The target was a STAS domain-containing protein.

Target sequence: MTINLPDSPSAPTVDPHWTMSHGDSAFYEIKFTQGTTLNRFLLDEIGSQYCRQNENDRIRVIVHLSGLVDVCPDVAAHLSKAPESTRLALFGNSHVDQVLSGFLMADLSTTKIAKYVTRFDDAIAFLKE

Starting minibinder sequence: SRRRRVRFVLDGLRSAAEDPSPEYEAIVDRLEDAFDAVDEDDDEGLRRALGANRDEAEDVFAENREAVQLNRRLMNVLFGAAD

A model of the two together, with the target as the first chain:
Amino acid sequence: MTINLPDSPSAPTVDPHWTMSHGDSAFYEIKFTQGTTLNRFLLDEIGSQYCRQNENDRIRVIVHLSGLVDVCPDVAAHLSKAPESTRLALFGNSHVDQVLSGFLMADLSTTKIAKYVTRFDDAIAFLKE
Amino acid sequence: SRRRRVRFVLDGLRSAAEDPSPEYEAIVDRLEDAFDAVDEDDDEGLRRALGANRDEAEDVFAENREAVQLNRRLMNVLFGAAD
Repeated sequence: MTINLPDSPSAPTVDPHWTMSHGDSAFYEIKFTQGTTLNRFLLDEIGSQYCRQNENDRIRVIVHLSGLVDVCPDVAAHLSKAPESTRLALFGNSHVDQVLSGFLMADLSTTKIAKYVTRFDDAIAFLKE
Repeated sequence: SRRRRVRFVLDGLRSAAEDPSPEYEAIVDRLEDAFDAVDEDDDEGLRRALGANRDEAEDVFAENREAVQLNRRLMNVLFGAAD
């Protein structure tokens, strides 16, 4: 009997680190499972799902920062290559959220692609600009 | 860059205490001064300069939950893997 990492008797369950939904607003919203570290692989996964659900290539989304505990540096580098039409409303309500928004935007040369906001109305206004 | 991420965390630490104690103000001042003294392309100097205050900072920040979380991010930025 080969010793392996323990398997449960049930099939492995993949818990999502994030969800994407279309609420009452005109824009999709991304929320993270508490304790999530955002890296490039999650960012690519989110982008792929967005493209499947949104047939045009313009990305206009509200990102709820609650739930994130860290943002890897490769995310900022990846976001710096986003098309100029991209708008990310980085929605948060704590000093930790504000710092994580800074990590996300660290390599951006302009505030047009992403903005940290603490009010939902400000998120909507940014995405409509 | 690592230096910009450190700056964001230091700004967060400055903001996290609405009515900071003199000890809180002093440690943030010291961290900011150490940060300003390091050249922009000197990550090792940054680790050394900011790491020198590690034990005192942990003690001072212990009473403020957000400061504890922010200090953990600072340590991750300074000493953690780039990816």

All structures and binding effects described here were predicted by computation, and none was measured.

## Design 1: V9F/L70F

V9F/L70F enlarged two hydrophobic binder residues: Val9 in helix 1, which touched target Phe103, and Leu70 in helix 4, which lay against target His95, Val96 and Val99. The design was predicted to bind far worse than the start, which remained the running best. No reliable bound arrangement emerged. One or both rings may have been too bulky for the space available.

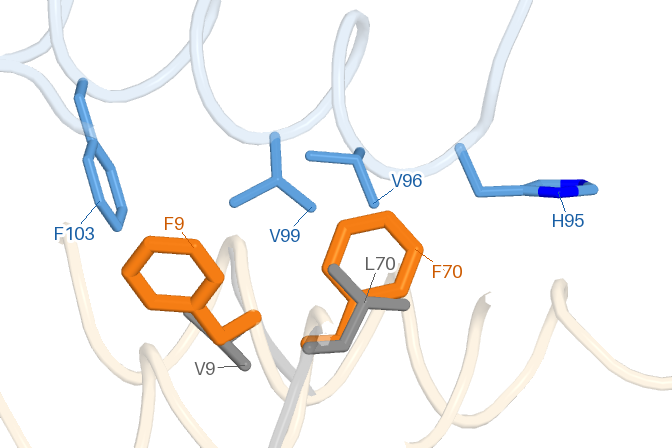
V9F/L70F overlaid on the starting pose, with old side chains in gray, new ones in orange and target His95, Val96, Val99 and Phe103 in blue. Only one of the repeated predictions is pictured each time, with dashes for its possible hydrogen bonds; the text goes by what most predictions agree on, which may be fewer bonds.

## Design 2: S15A/R73K

Before S15A/R73K, the backbone of binder Ser15 (helix 1) hydrogen-bonded to target His95, and binder Arg73 (helix 4) to the backbone of target Val69. Predicted binding improved, making this the running best. Both bonds survived, while Ala15 gained packing against His95 and Lys73 reached target Leu100; binder Ala16 lost its His95 contact. The added packing may have helped, but neither substitution could be credited alone.

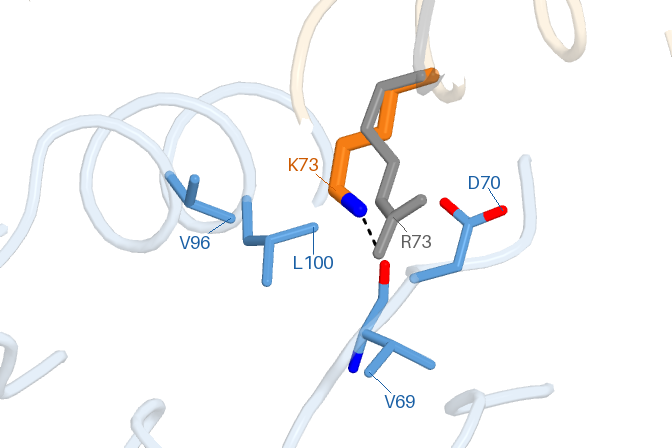
R73K beside target Val69, Asp70, Val96 and Leu100.

## Design 3: F8I/E66Y

F8I/E66Y replaced binder Phe8 (helix 1), which rested on target Gly102 and Phe103, and binder Glu66 (helix 4), which hydrogen-bonded to the backbone and side chain of target His95 and touched both it and Val96. The design was predicted to bind about as well as the running best and was not kept. Ile8 added target Val99 to the old contacts, and Tyr66 lay against target Ser94 and His95 without hydrogen bonds. Contact with His95 also shifted from binder Ala15 to Ala16. New packing may have offset the lost bonds.

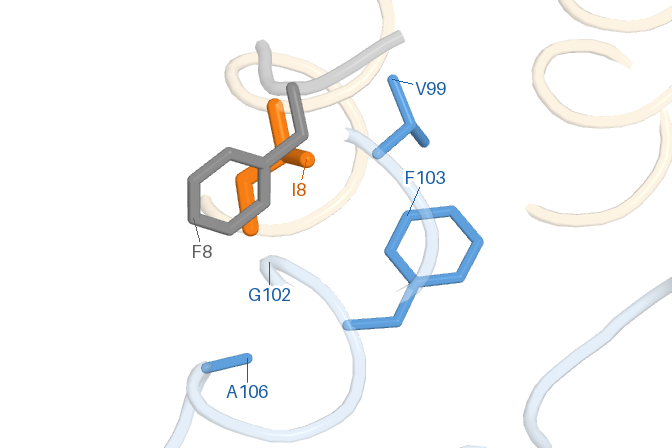
F8I with target Val99, Gly102, Phe103 and Ala106.

## Design 4: F8L/Q69E

F8L/Q69E altered binder Phe8, over target Gly102 and Phe103, and binder Gln69 (helix 4), next to target Val96. The pair was predicted to bind better and was carried forward. Both new residues kept the same partners, while packing against target His95 passed from binder Ala15 to Ala16. These contacts did not explain the gain or show which substitution produced it.

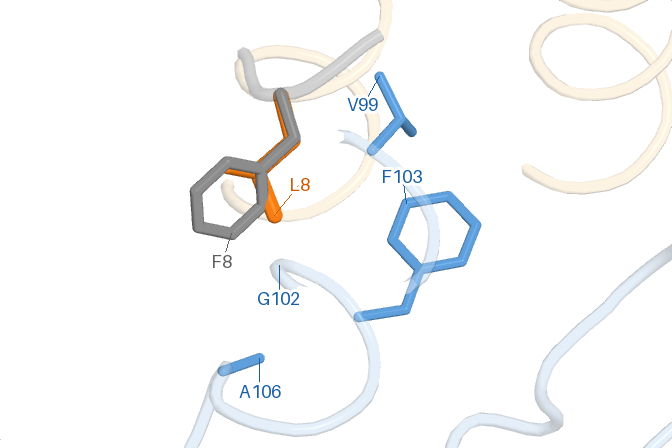
F8L with target Val99, Gly102, Phe103 and Ala106.

## Design 5: L8R

L8R put a positive charge at binder Leu8, which touched target Gly102 and Phe103. Binding was predicted to be worse than for the running best, so leucine stayed. Arg8 retained both contacts and added a hydrogen bond to the Gly102 backbone. That bond probably did not repay the cost of holding a charge against a nonpolar surface.

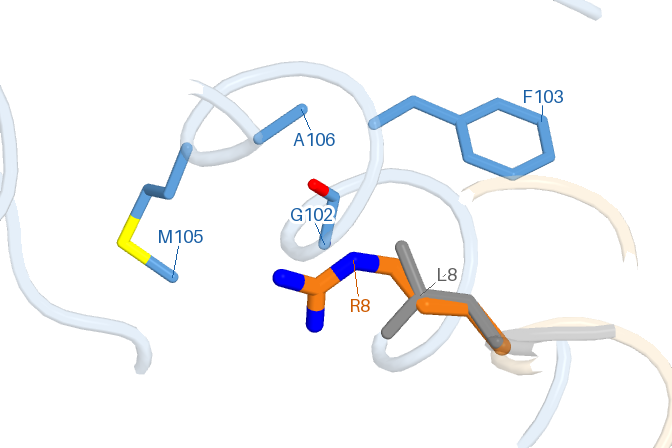
L8R near target Gly102, Phe103, Met105 and Ala106.

## Design 6: I27L

I27L changed binder Ile27, a helix 2 residue with no persistent target contact. Predicted binding was essentially unchanged, and the substitution was dropped. Leu27 likewise stayed off the target, although binder Ala15 regained packing against target His95. A conservative exchange outside the interface presumably had little to act on.

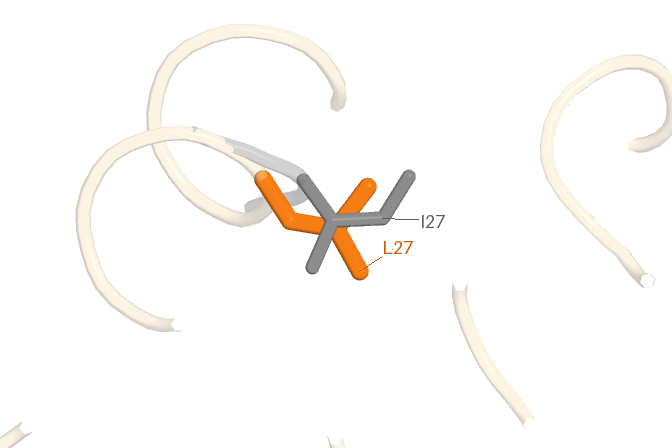
I27L, with no target residue near enough to be drawn.

## Design 7: E69Y

Binder Glu69, which leaned on target Val96, became aromatic in E69Y. This design was predicted to bind worse than the running best and was set aside. Tyr69 still touched only Val96, while binder Lys73 exchanged target Leu100 for Asp70. The ring may have disturbed its neighbor one helical turn away, or the lost negative charge may have mattered.

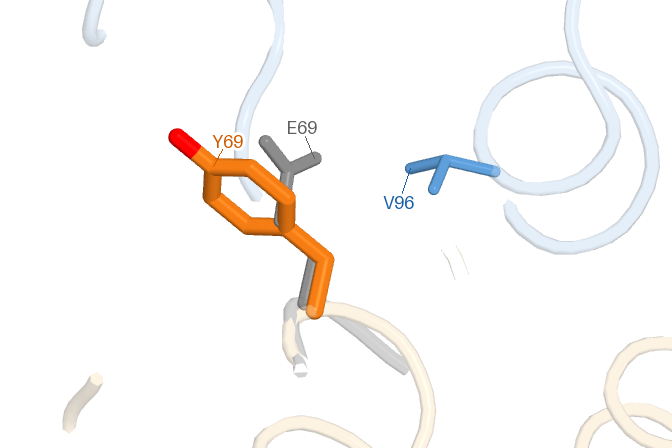
E69Y beside target Val96.

## Design 8: S1K/L70K

S1K/L70K placed lysines at binder Ser1, which only grazed target Asp107 from the N-terminal loop, and binder Leu70, which sat on target Val96 and Val99. Far worse binding was predicted, and the running best stood. The binder adopted a different pose, with Lys1 making no lasting contact. Lys70 hydrogen-bonded to the backbones of target Leu65, Ser66 and Leu68, touched Val69 and Val96, and formed a salt bridge with Asp97. The valine patch probably could not accommodate a charge, although the two substitutions were not separated.

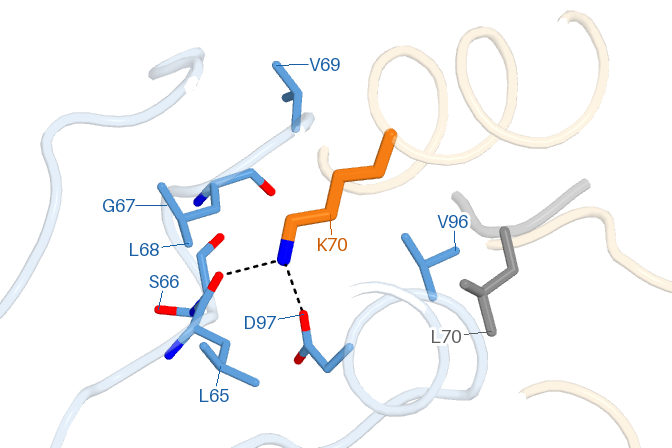
L70K, with the earlier binder overlaid on the new pose, near target Leu65, Ser66, Leu68, Val69, Val96 and Asp97.

## Design 9: K73R

K73R restored the original residue at binder Lys73, which hydrogen-bonded to the backbone of target Val69 and touched Val96 and Leu100. The prediction was about level with the running best, and lysine was retained. Arg73 kept the bond and packed against target Val69 and Asp70 instead. The two long, basic side chains appeared interchangeable in this background.

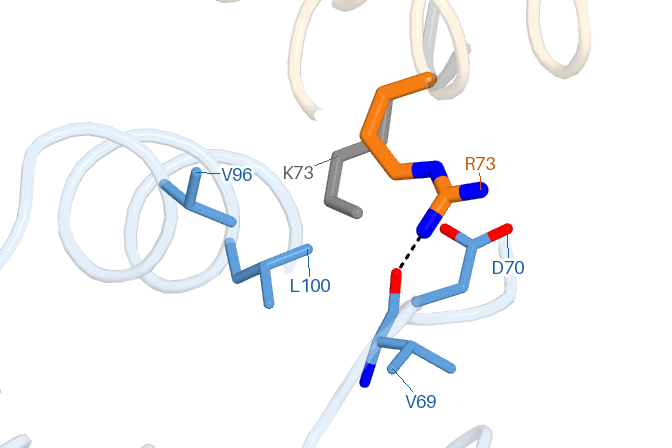
K73R among target Val69, Asp70, Val96 and Leu100.

## Design 10: D83F

D83F replaced the binder's C-terminal Asp83, a loop residue in marginal contact with target Pro73. It made no appreciable difference to predicted binding and was not adopted. Phe83 settled against Pro73, and binder Ala15 against target His95. A contact from a presumably mobile chain end may have been worth little.

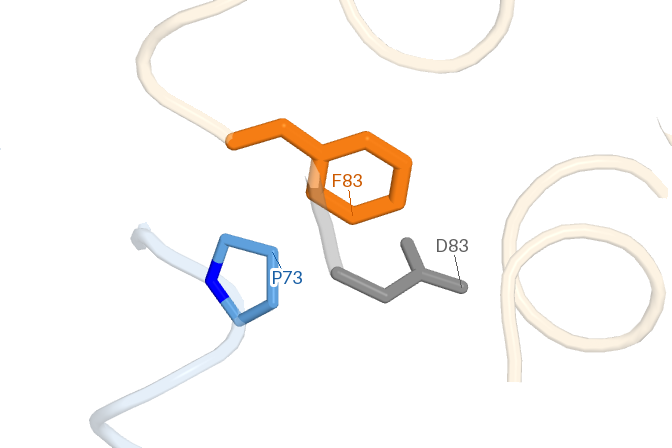
D83F near target Pro73, with the earlier binder overlaid on the new pose.

## Design 11: R4P/K73R

R4P/K73R changed binder Arg4 (helix 1), which touched target Ala106 and hydrogen-bonded to its backbone, and binder Lys73, which met target Val69, Val96 and Leu100. The design was predicted to bind much like the running best and did not replace it. Pro4 had no steady partner, Arg73 bonded to and touched Val69, and binder Glu66 left target Val96. However, binder Arg5 gained a salt bridge to target Asp70 and a hydrogen bond to the Val71 backbone, and binder Asn76 hydrogen-bonded to Asp70. These additions may have balanced the losses.

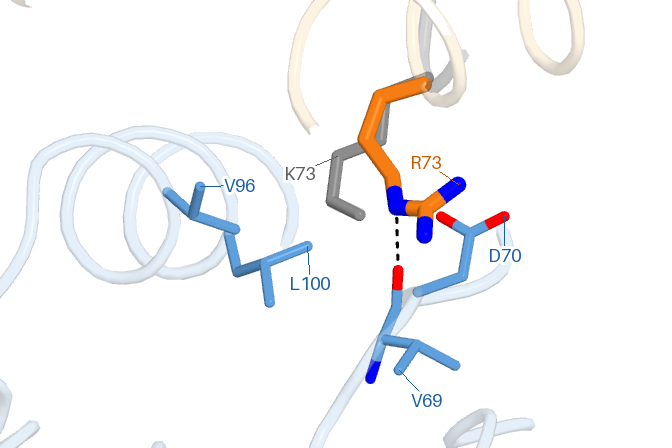
K73R from the R4P/K73R pair, with target Val69, Asp70, Val96 and Leu100.

## Design 12: E66D/E69P

E66D/E69P altered two binder glutamates in helix 4. Both touched target Val96, and Glu66 also lay against target His95 and bonded to its backbone. Predicted binding was far worse than for the running best, and neither substitution was kept. The complex could not be modelled with confidence. Proline may have distorted the helix, and the shorter aspartate may have fallen short of His95.

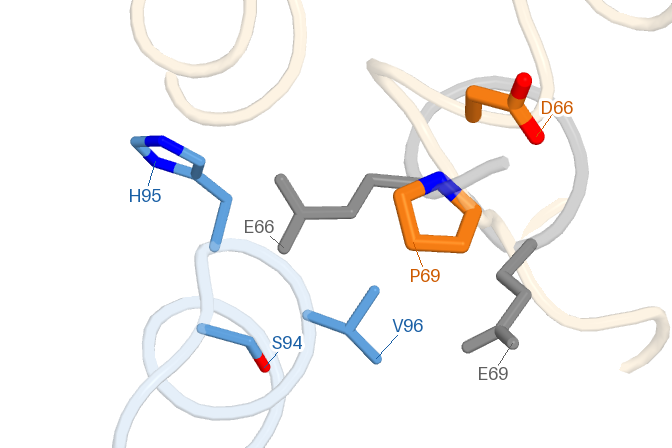
E66D/E69P overlaid on the earlier pose, with target Ser94, His95 and Val96.

## Design 13: D39P/K73R

D39P/K73R involved binder Asp39, a loop residue without a steady target partner, and binder Lys73, in contact with target Val69, Val96 and Leu100. Binding was predicted to be about the same, leaving the running best in place. Pro39 formed no lasting contact, Arg73 kept the Val69 bond while touching target Val69 and Asp70, and binder Glu69 lost target Val96. The loop apparently tolerated proline.

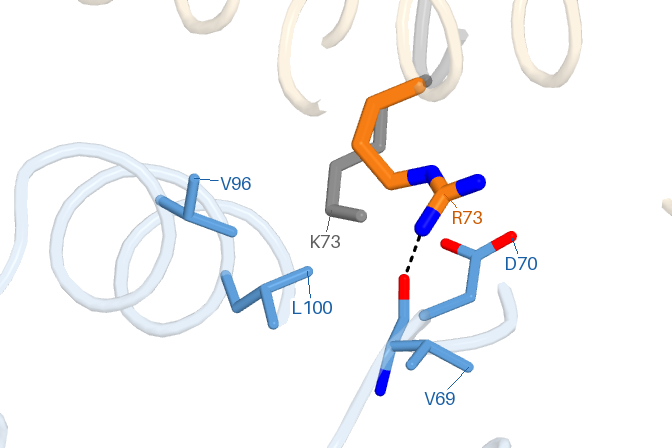
K73R from the D39P/K73R pair, with target Val69, Asp70, Val96 and Leu100.

## Design 14: E66I

E66I removed the carboxylate of binder Glu66, which bonded to the backbone of target His95 and packed against His95 and Val96. The design was predicted to bind worse than the running best and was discarded. Ile66 touched only Val96, and binder Ala16 also lost His95. A looser hold on this histidine was the likely cause.

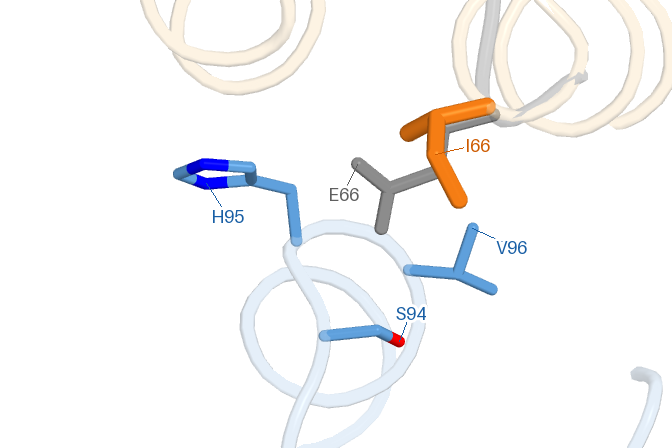
E66I beside target Ser94, His95 and Val96.

## Design 15: S1F/A16K

S1F/A16K enlarged binder Ser1, which brushed target Asp107, and binder Ala16 (helix 1), which abutted target His95. Predicted binding fell far below that of the running best, which was retained. Phe1 found no stable contact, while Lys16 still touched His95. Binder Arg5 gained a bond to the backbone of target Val71, but binder Val77 (helix 4) came away from target Phe103. A long, charged residue beside His95 may have unsettled the fit, though Phe1 could also have contributed.

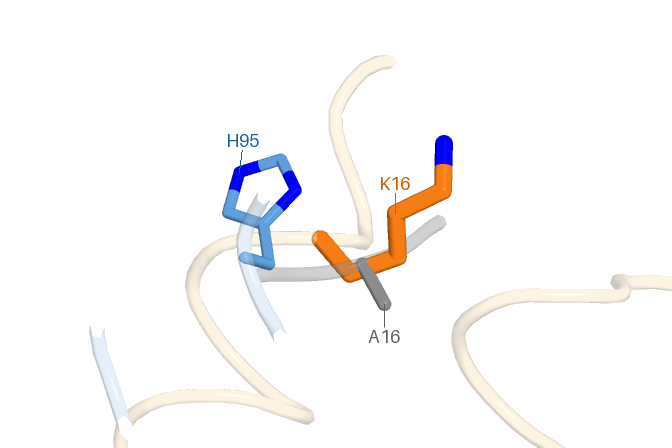
A16K next to target His95.

## Design 16: E66N

E66N introduced a shorter, neutral side chain at binder Glu66, the partner of target His95 and Val96. It was predicted to bind far worse than the running best, so glutamate stayed. Asn66 touched only Val96, binder Ala16 lost His95, and binder Glu69 lost Val96. Reach seemed more important than polarity alone, since glutamate and tyrosine contacted His95 whereas isoleucine and asparagine did not.

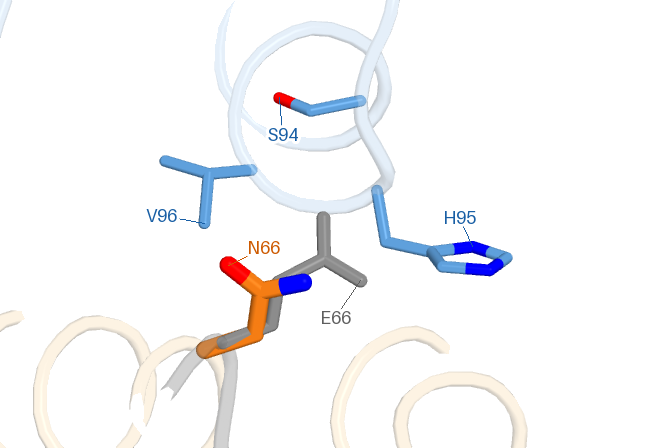
E66N beside target Ser94, His95 and Val96.

## Design 17: K73F

K73F exchanged binder Lys73, which bonded to the backbone of target Val69 and touched Val96 and Leu100, for an aromatic residue. The design was predicted to bind better and became the running best. Phe73 packed against target Val69, Val96, Val99, Leu100 and Phe103, and binder Arg72 took over the bond to Val69. The ring probably filled a hydrophobic site that lysine and arginine had covered only in part.

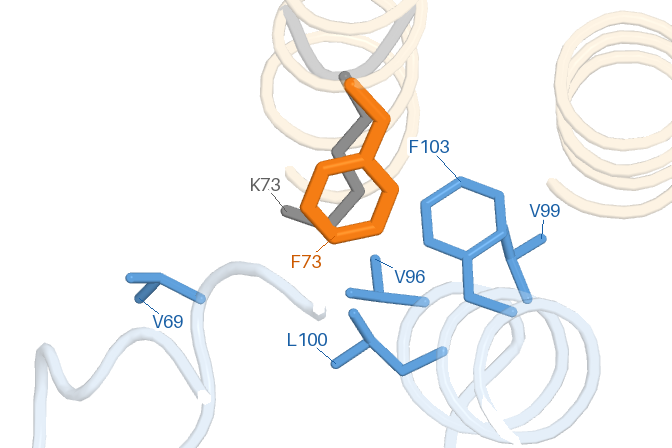
K73F among target Val69, Val96, Val99, Leu100 and Phe103.

## Design 18: A15N/A16D

A15N/A16D replaced two binder alanines that engaged target His95, Ala15 through a backbone hydrogen bond and Ala16 through packing. The pair was predicted to bind far worse than the running best and was not kept. Asn15 retained the backbone bond, and Asp16 both touched and hydrogen-bonded to His95, but binder Glu66 lost its packing and its bond to that side chain. Asp16 may have competed with Glu66, or the two larger residues may have crowded the site.

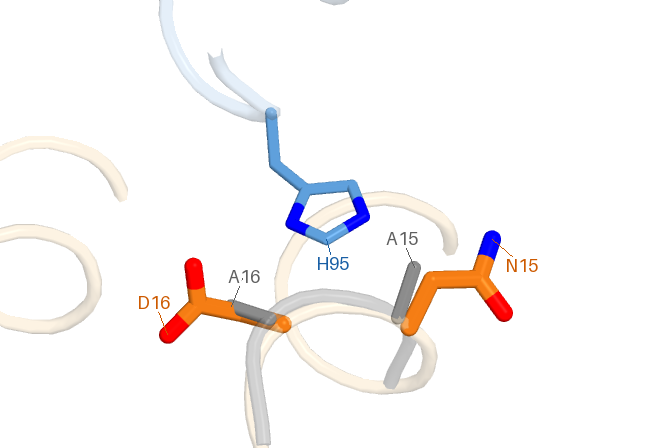
A15N/A16D around target His95.

## Final design

Design 17 was the best overall, carrying F8L/S15A/Q69E/R73F relative to the start. It was predicted to bind far better than the starting binder, and its interface was modelled with confidence.

Final sequence: SRRRRVRLVLDGLRAAAEDPSPEYEAIVDRLEDAFDAVDEDDDEGLRRALGANRDEAEDVFAENREAVELNRFLMNVLFGAAD

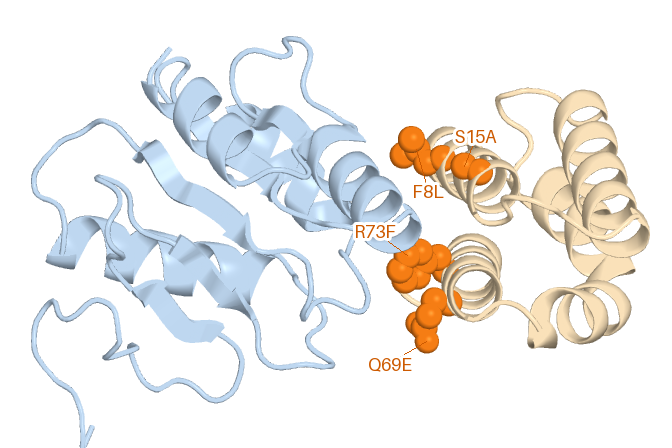
The final complex, with the target in pale blue, the binder in pale orange and the side chains that differ from the start as orange spheres.

## What the predictions favored

The predictions favored nonpolar cover for the target surface formed by Val69, Val96, Val99, Leu100, Gly102 and Phe103. Binder Phe73 gave the only gain traceable to a single substitution, and Leu8, Val9, Leu70 and Val77 completed the patch. At its edges, binder Arg4 and Arg72 bonded to the target backbone and Arg5 lay against target Pro73 and Phe103, although Arg4 appeared replaceable. Target His95 was best served by a side chain long enough to reach it from binder position 66, such as glutamate, with small residues at 15 and 16. Glutamate was preferred to tyrosine at binder position 69.

The predictions disfavored arginine at binder position 8 and isoleucine or asparagine at 66. On the weaker evidence of paired substitutions, they also argued against phenylalanines at 9 and 70, lysine at 70, larger polar or charged residues at 15 and 16, and aspartate at 66 with proline at 69. Extra hydrogen bonds did not improve predicted binding when they came with a charge on the hydrophobic patch or a disturbed contact between binder Glu66 and target His95.